User: What chemical problem does this site on the methylated-DNA--[protein]-cysteine S-methyltransferase from Piscirickettsiaceae pose for a binder?

Advisor: It is a largely polar surface of helices and loops, where arginines, asparagines and serines sit beside a glutamate and a few nonpolar side chains. Covering polar groups strips away their water, so a binder has to offer suitable partners in exchange.

User: Here is the target: MQPPIYQVSIDAPFGQITLAASESYIQGIDLFKSSTAMTFQGSPLTQQLTRELQAFFVQAHNEWSIPLMYAGTDFQQRVWQCLRSIPMGETRSYSEVAEVLNSSARAVGNACHANPFPIVVPCHRVVSKSGIGGFAGKIIGNEIRVKQWLLEHEQKR

And the starting 90-residue minibinder: MKELLEKIFDLAVNFFADNVDKALEKGEITKKEVKEYRKIFDEMDDALEAGDAKKFKKLFKKLSKKFKELGEILDEYEEFFEELEEEEDR

How do they meet?

Advisor: All structures and binding effects here are computed from modelled interfaces, not measured. The binder's first helix runs past target R106, A107, N110, F75, R78 and N102, while its second meets target E99, N102, S103, S104 and R106. Each candidate carries binder mutations and is compared with the parent sequence, the best design so far.

User: What does D10N/D21Q/V34L do?

Advisor: Predicted affinity decreases sharply. Binder N10 hydrogen-bonds to target R106 and N110 but loses the salt bridge to R106, and Q21 only grazes target R78, which D21 paired with. L34 still rests on target N102. Binder E6 picks up R106, but V20 and F41 lose their packing. Neutralizing the acids facing the arginines is a plausible cause.

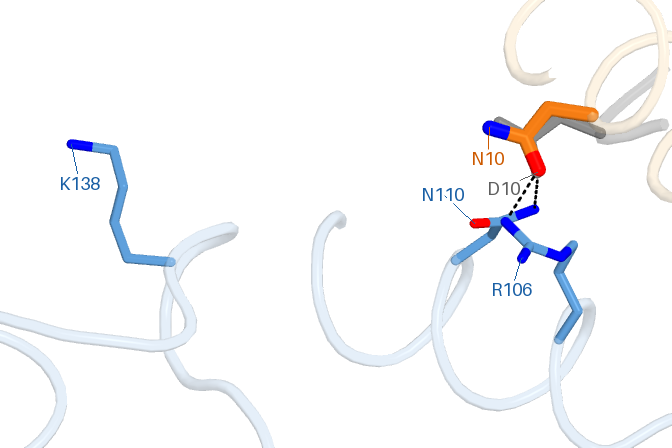
D10N near target R106, N110 and K138, with the old side chain gray, the new one orange and target residues blue. The close-ups each come from a single predicted structure, whose polar contacts are dashed; the text follows the consensus of the predictions, so the two can differ.

User: And D10Q/D18I?

Advisor: There is a large decrease in predicted affinity, with no reliable pose to inspect. Binder D18 only brushed target T73 and F75, whereas D10 engaged target R106 and N110, so losing that carboxylate is the likelier problem.

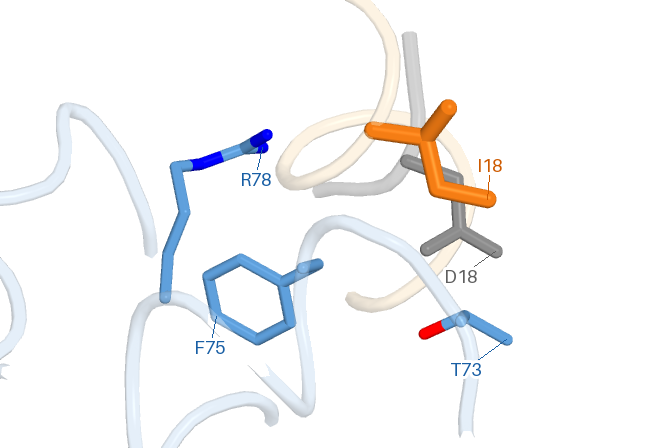
D18I, overlaid on the parent's pose, near target T73, F75 and R78.

User: How does E6L/V13E/A17V fare?

Advisor: Predicted affinity decreases steeply, and the placement is uncertain. Binder E6 hardly reached target R106, but V13 lay against R106 and A107, and A17 against target F75. A charge at 13 or a branched side chain at 17 may fit poorly there.

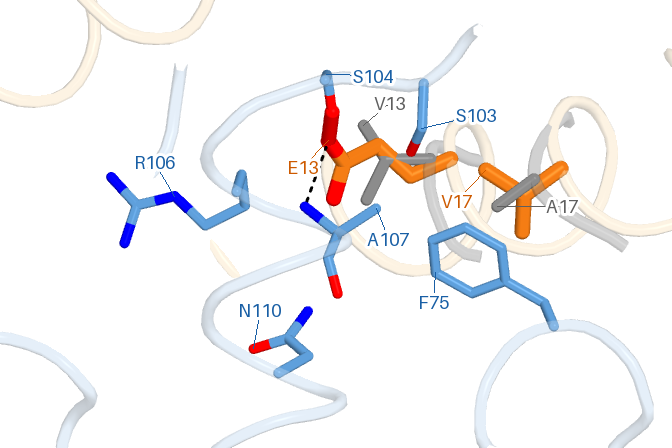
V13E and A17V near target F75, R106, A107 and N110.

User: What about F16L/L24S?

Advisor: It decreases predicted affinity greatly and leaves no dependable pose. Binder F16 and L24, both in the first helix, only skimmed target N102, so their contacts don't explain this. They might support the binder's own fold.

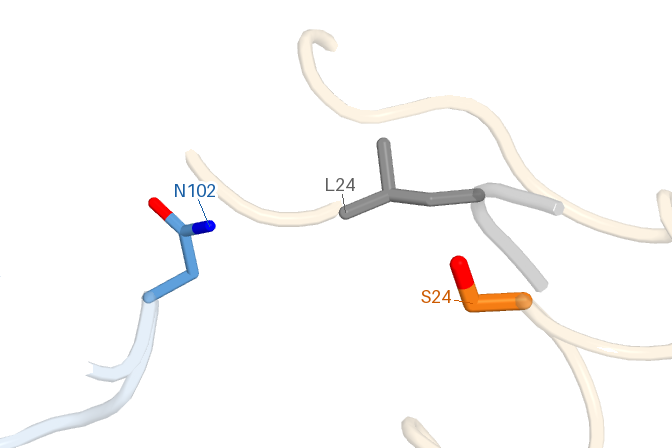
L24S beside target N102.

User: What happens with V20D/D21T/R38F?

Advisor: Predicted affinity decreases by a wide margin. The salt bridge to target R78 moves from binder position 21 to D20, which gives up packing on target N102, while T21 hydrogen-bonds to R78. F38 lies on target N102, S103 and S104, but its ring cannot make R38's hydrogen bond to the S103 backbone. Binder V34 and F41 also lose contact, suggesting a poorer seat for the second helix.

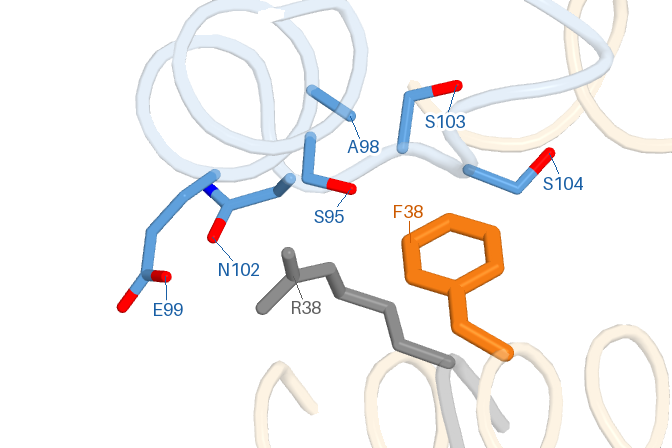
R38F near target E99, N102, S103 and S104.

User: And V20Y/D45E?

Advisor: Predicted affinity decreases. Binder Y20 stays on target N102 and adds hydrogen bonds to target R78 and the L101 backbone, while E45 keeps the salt bridge to target R106. Binder R38 now touches N102 and V34 leaves it. The contacts give no clear cause, and extra hydrogen bonds evidently need not mean a better candidate.

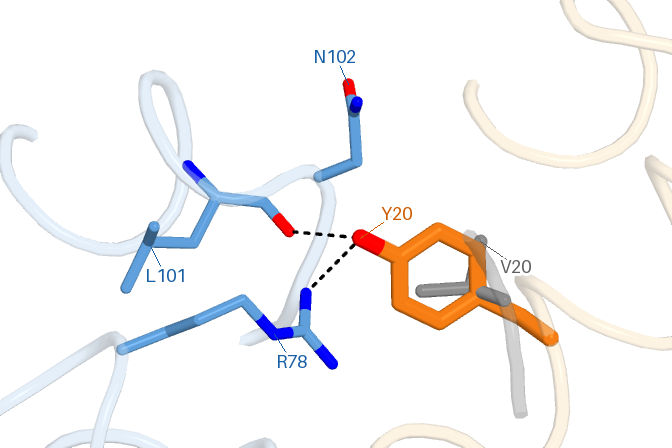
V20Y near target R78, L101 and N102.

User: What comes of V13A/D21E?

Advisor: Predicted affinity increases, and this becomes the parent sequence. Binder A13 still fits against target R106 and A107. E21, one methylene longer than aspartate, keeps the salt bridge to target R78, lies along that side chain and hydrogen-bonds to target N102. Binder N14 also settles against target N110. Longer reach and a closer fit could both contribute.

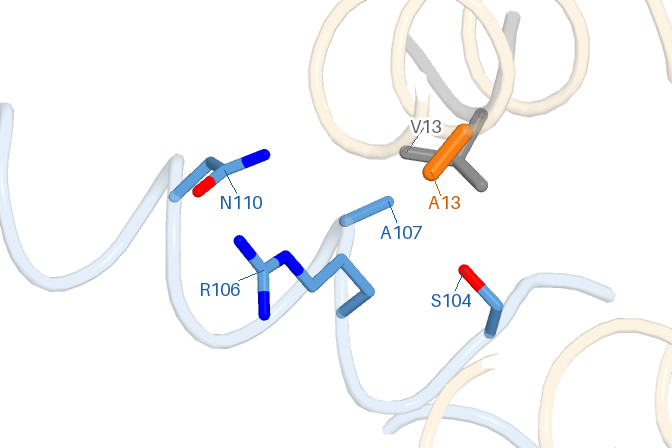
V13A near target S104, R106, A107 and N110.

User: How about E6Y/E21R/R38D?

Advisor: A large decrease in predicted affinity follows, with no trustworthy pose. Binder position 6 was marginal, but the other mutations reverse charges. On the parent's geometry, R21 would face target R78, and D38 would sit near target E99 without R38's hydrogen bonds to the target's S95 and S103 backbone. Repulsion is a reasonable inference.

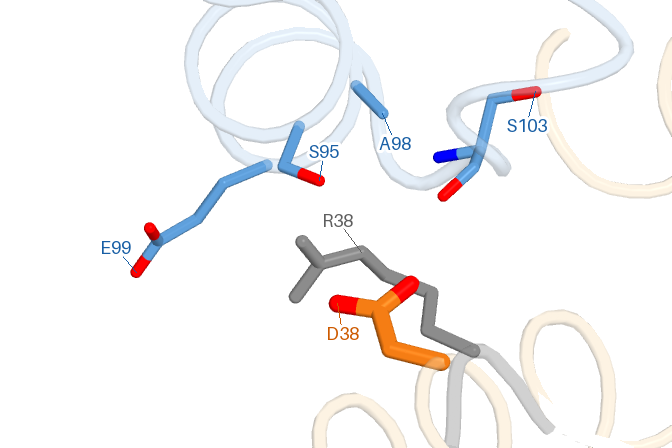
R38D, overlaid on the parent's pose, near target S95, A98, E99 and S103.

User: What does A17M/K31L do?

Advisor: Predicted affinity decreases strongly, and the pose is unresolved. Binder K31, in the second helix, had no lasting target contact, while A17 sat against target F75. Methionine may need more room than that spot offers.

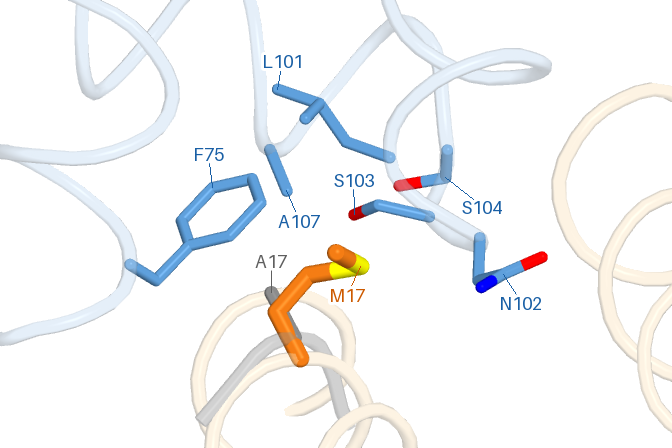
A17M, overlaid on the parent's pose, near target F75, N102 and A107.

User: And L24F/K31Q/V34A?

Advisor: This candidate decreases predicted affinity heavily, with no convincing placement. In the parent sequence, binder L24 and V34 both lean on target N102, and K31 has no steady partner. Enlarging one neighbor of N102 and shrinking another may spoil the fit.

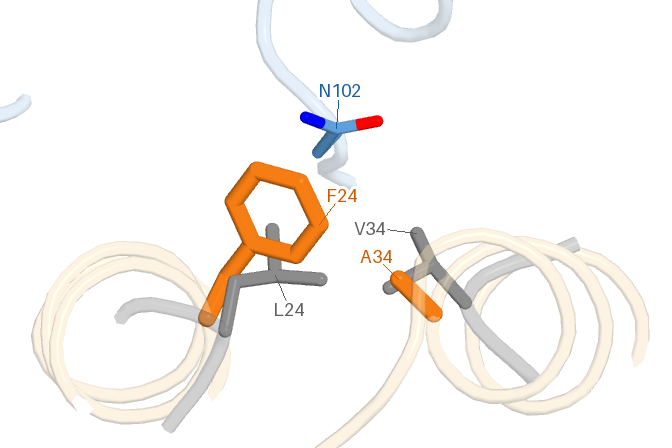
V34A and L24F around target N102.

User: What is the effect of A17R/F41T?

Advisor: Predicted affinity decreases sharply, and no reliable pose emerges. A long, charged side chain replaces the binder's methyl group against target F75, and threonine removes the ring that covered target S104. Crowding at 17 would fit the valine and methionine candidates too, though none isolates that position.

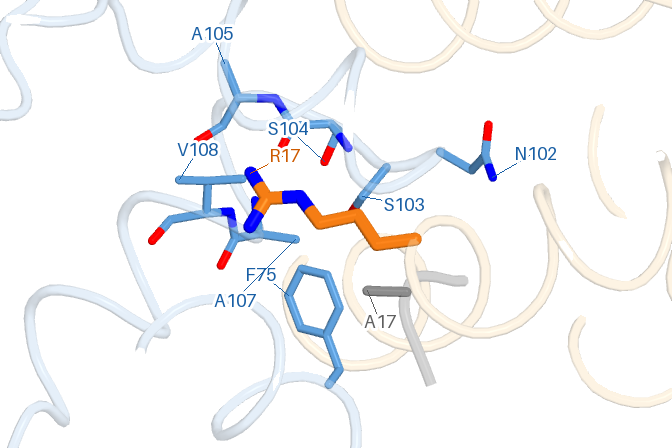
A17R, overlaid on the parent's pose, near target F75, S104 and A107.

User: What about F9A/L11K/D45E?

Advisor: Predicted affinity increases, so these mutations join the parent sequence. Binder A9 still touches target R106, and E45 now lies against that arginine as well as forming the salt bridge. Position 11 has no steady target contact before or after. Removing the ring may make room for the glutamate, which would fit D45E gaining no such packing earlier with F9 present, but the credit can't be divided.

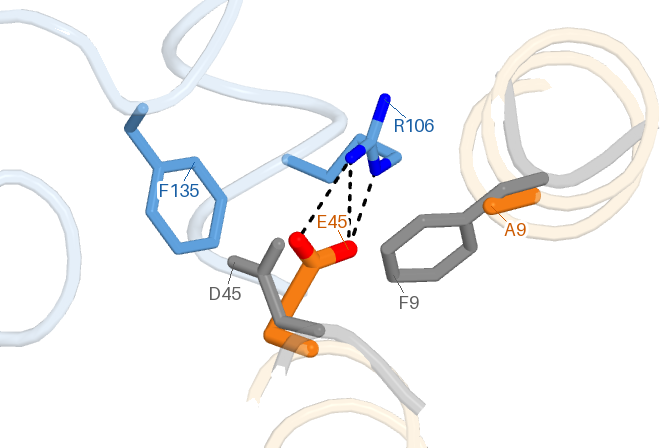
D45E and F9A near target R106 and F135.

User: How does D10T/N14L/R38D fare?

Advisor: The decrease in predicted affinity is large, and the binder's position is uncertain. The mutations remove binder D10's carboxylate from target R106 and N110, N14's amide from N110, and R38's guanidinium from the target's S95 and S103 backbone. Stranding those polar groups probably matters.

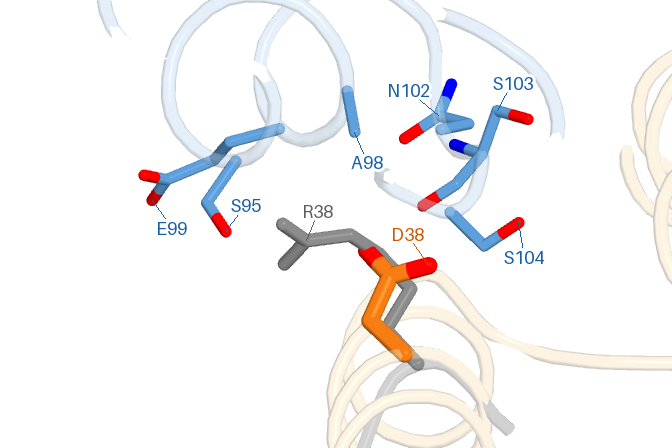
R38D, overlaid on the parent's pose, near target S95, E99 and S103.

User: And A13L/V20D/E79D?

Advisor: Predicted affinity decreases steeply, without a dependable pose. Leucine may overfill binder position 13 against target R106 and A107, while D20 puts a charge where valine rested on target N102. Binder E79, in the fourth helix, had no steady target contact.

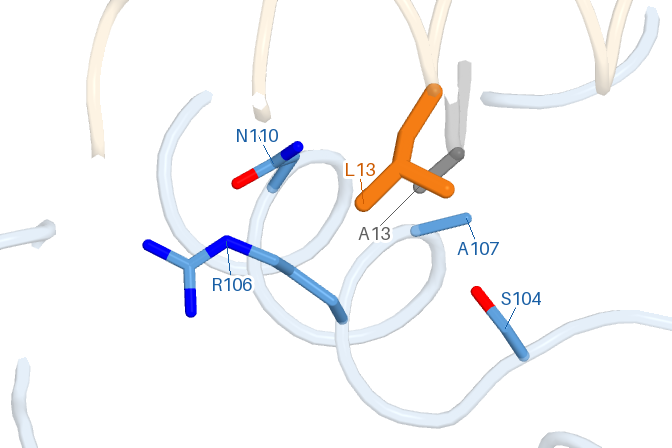
A13L near target S104, R106, A107 and N110.

User: What does E21D/R38K do?

Advisor: It decreases predicted affinity, although both charges are preserved. Binder D21 keeps the salt bridge to target R78 but loses the packing there and the hydrogen bond to target N102. K38 pairs with target E99 and touches N102, giving up the backbone hydrogen bonds. Binder D10 also loses target N110, and V20 leaves N102. Reach and hydrogen-bond geometry seem to matter beyond charge.

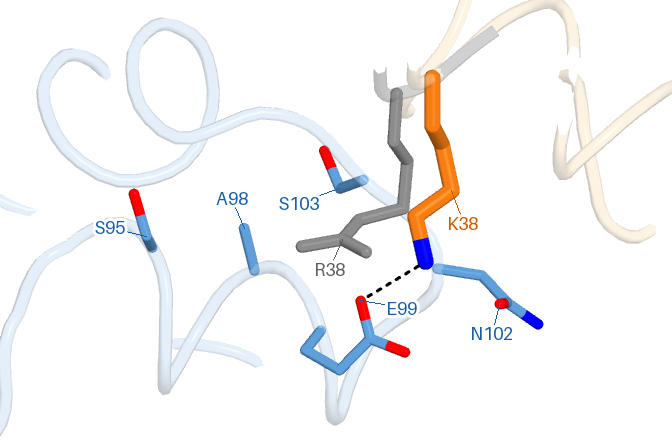
R38K near target S95, E99, N102 and S103.

User: Which design comes out best?

Advisor: The one carrying F9A/L11K/V13A/D21E/D45E, whose modelled interface is confident and whose predicted affinity increases greatly over the start.

Its sequence is: MKELLEKIADKAANFFADNVEKALEKGEITKKEVKEYRKIFDEMEDALEAGDAKKFKKLFKKLSKKFKELGEILDEYEEFFEELEEEEDR

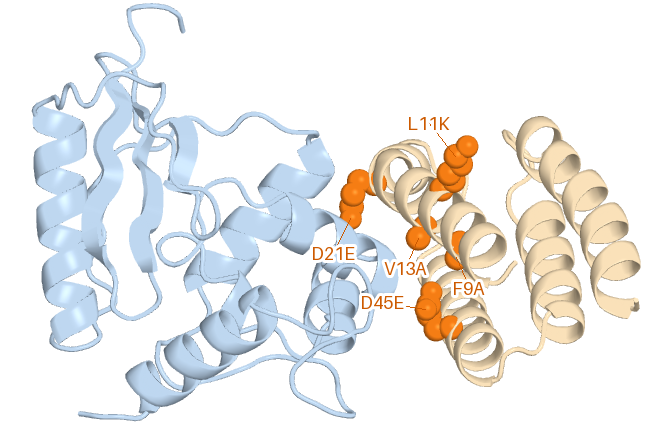
The final complex, with the target pale blue, the binder pale orange and side chains that differ from the start as orange spheres.

User: What does this target want from a binder?

Advisor: Mutations always came in groups, so the lessons for single positions are inferences. The predictions favor acids facing the target's arginines: binder D10 and E45 at R106, and E21 at R78, with glutamate adding packing at 21 and 45. They favor binder D10 and N14 as hydrogen-bond partners for target N110, and R38 for the target's S95 and S103 backbone.

Between these polar anchors, they favor alanine at binder positions 9, 13 and 17, against target R106, A107 and F75. Binder V20, L24 and V34 around target N102, and F41 on target S104, supply the remaining nonpolar cover. The predictions argue against neutralizing or reversing the anchoring charges, replacing R38 even with lysine, placing an acid or tyrosine at 20, and adding bulk at 13 or 17.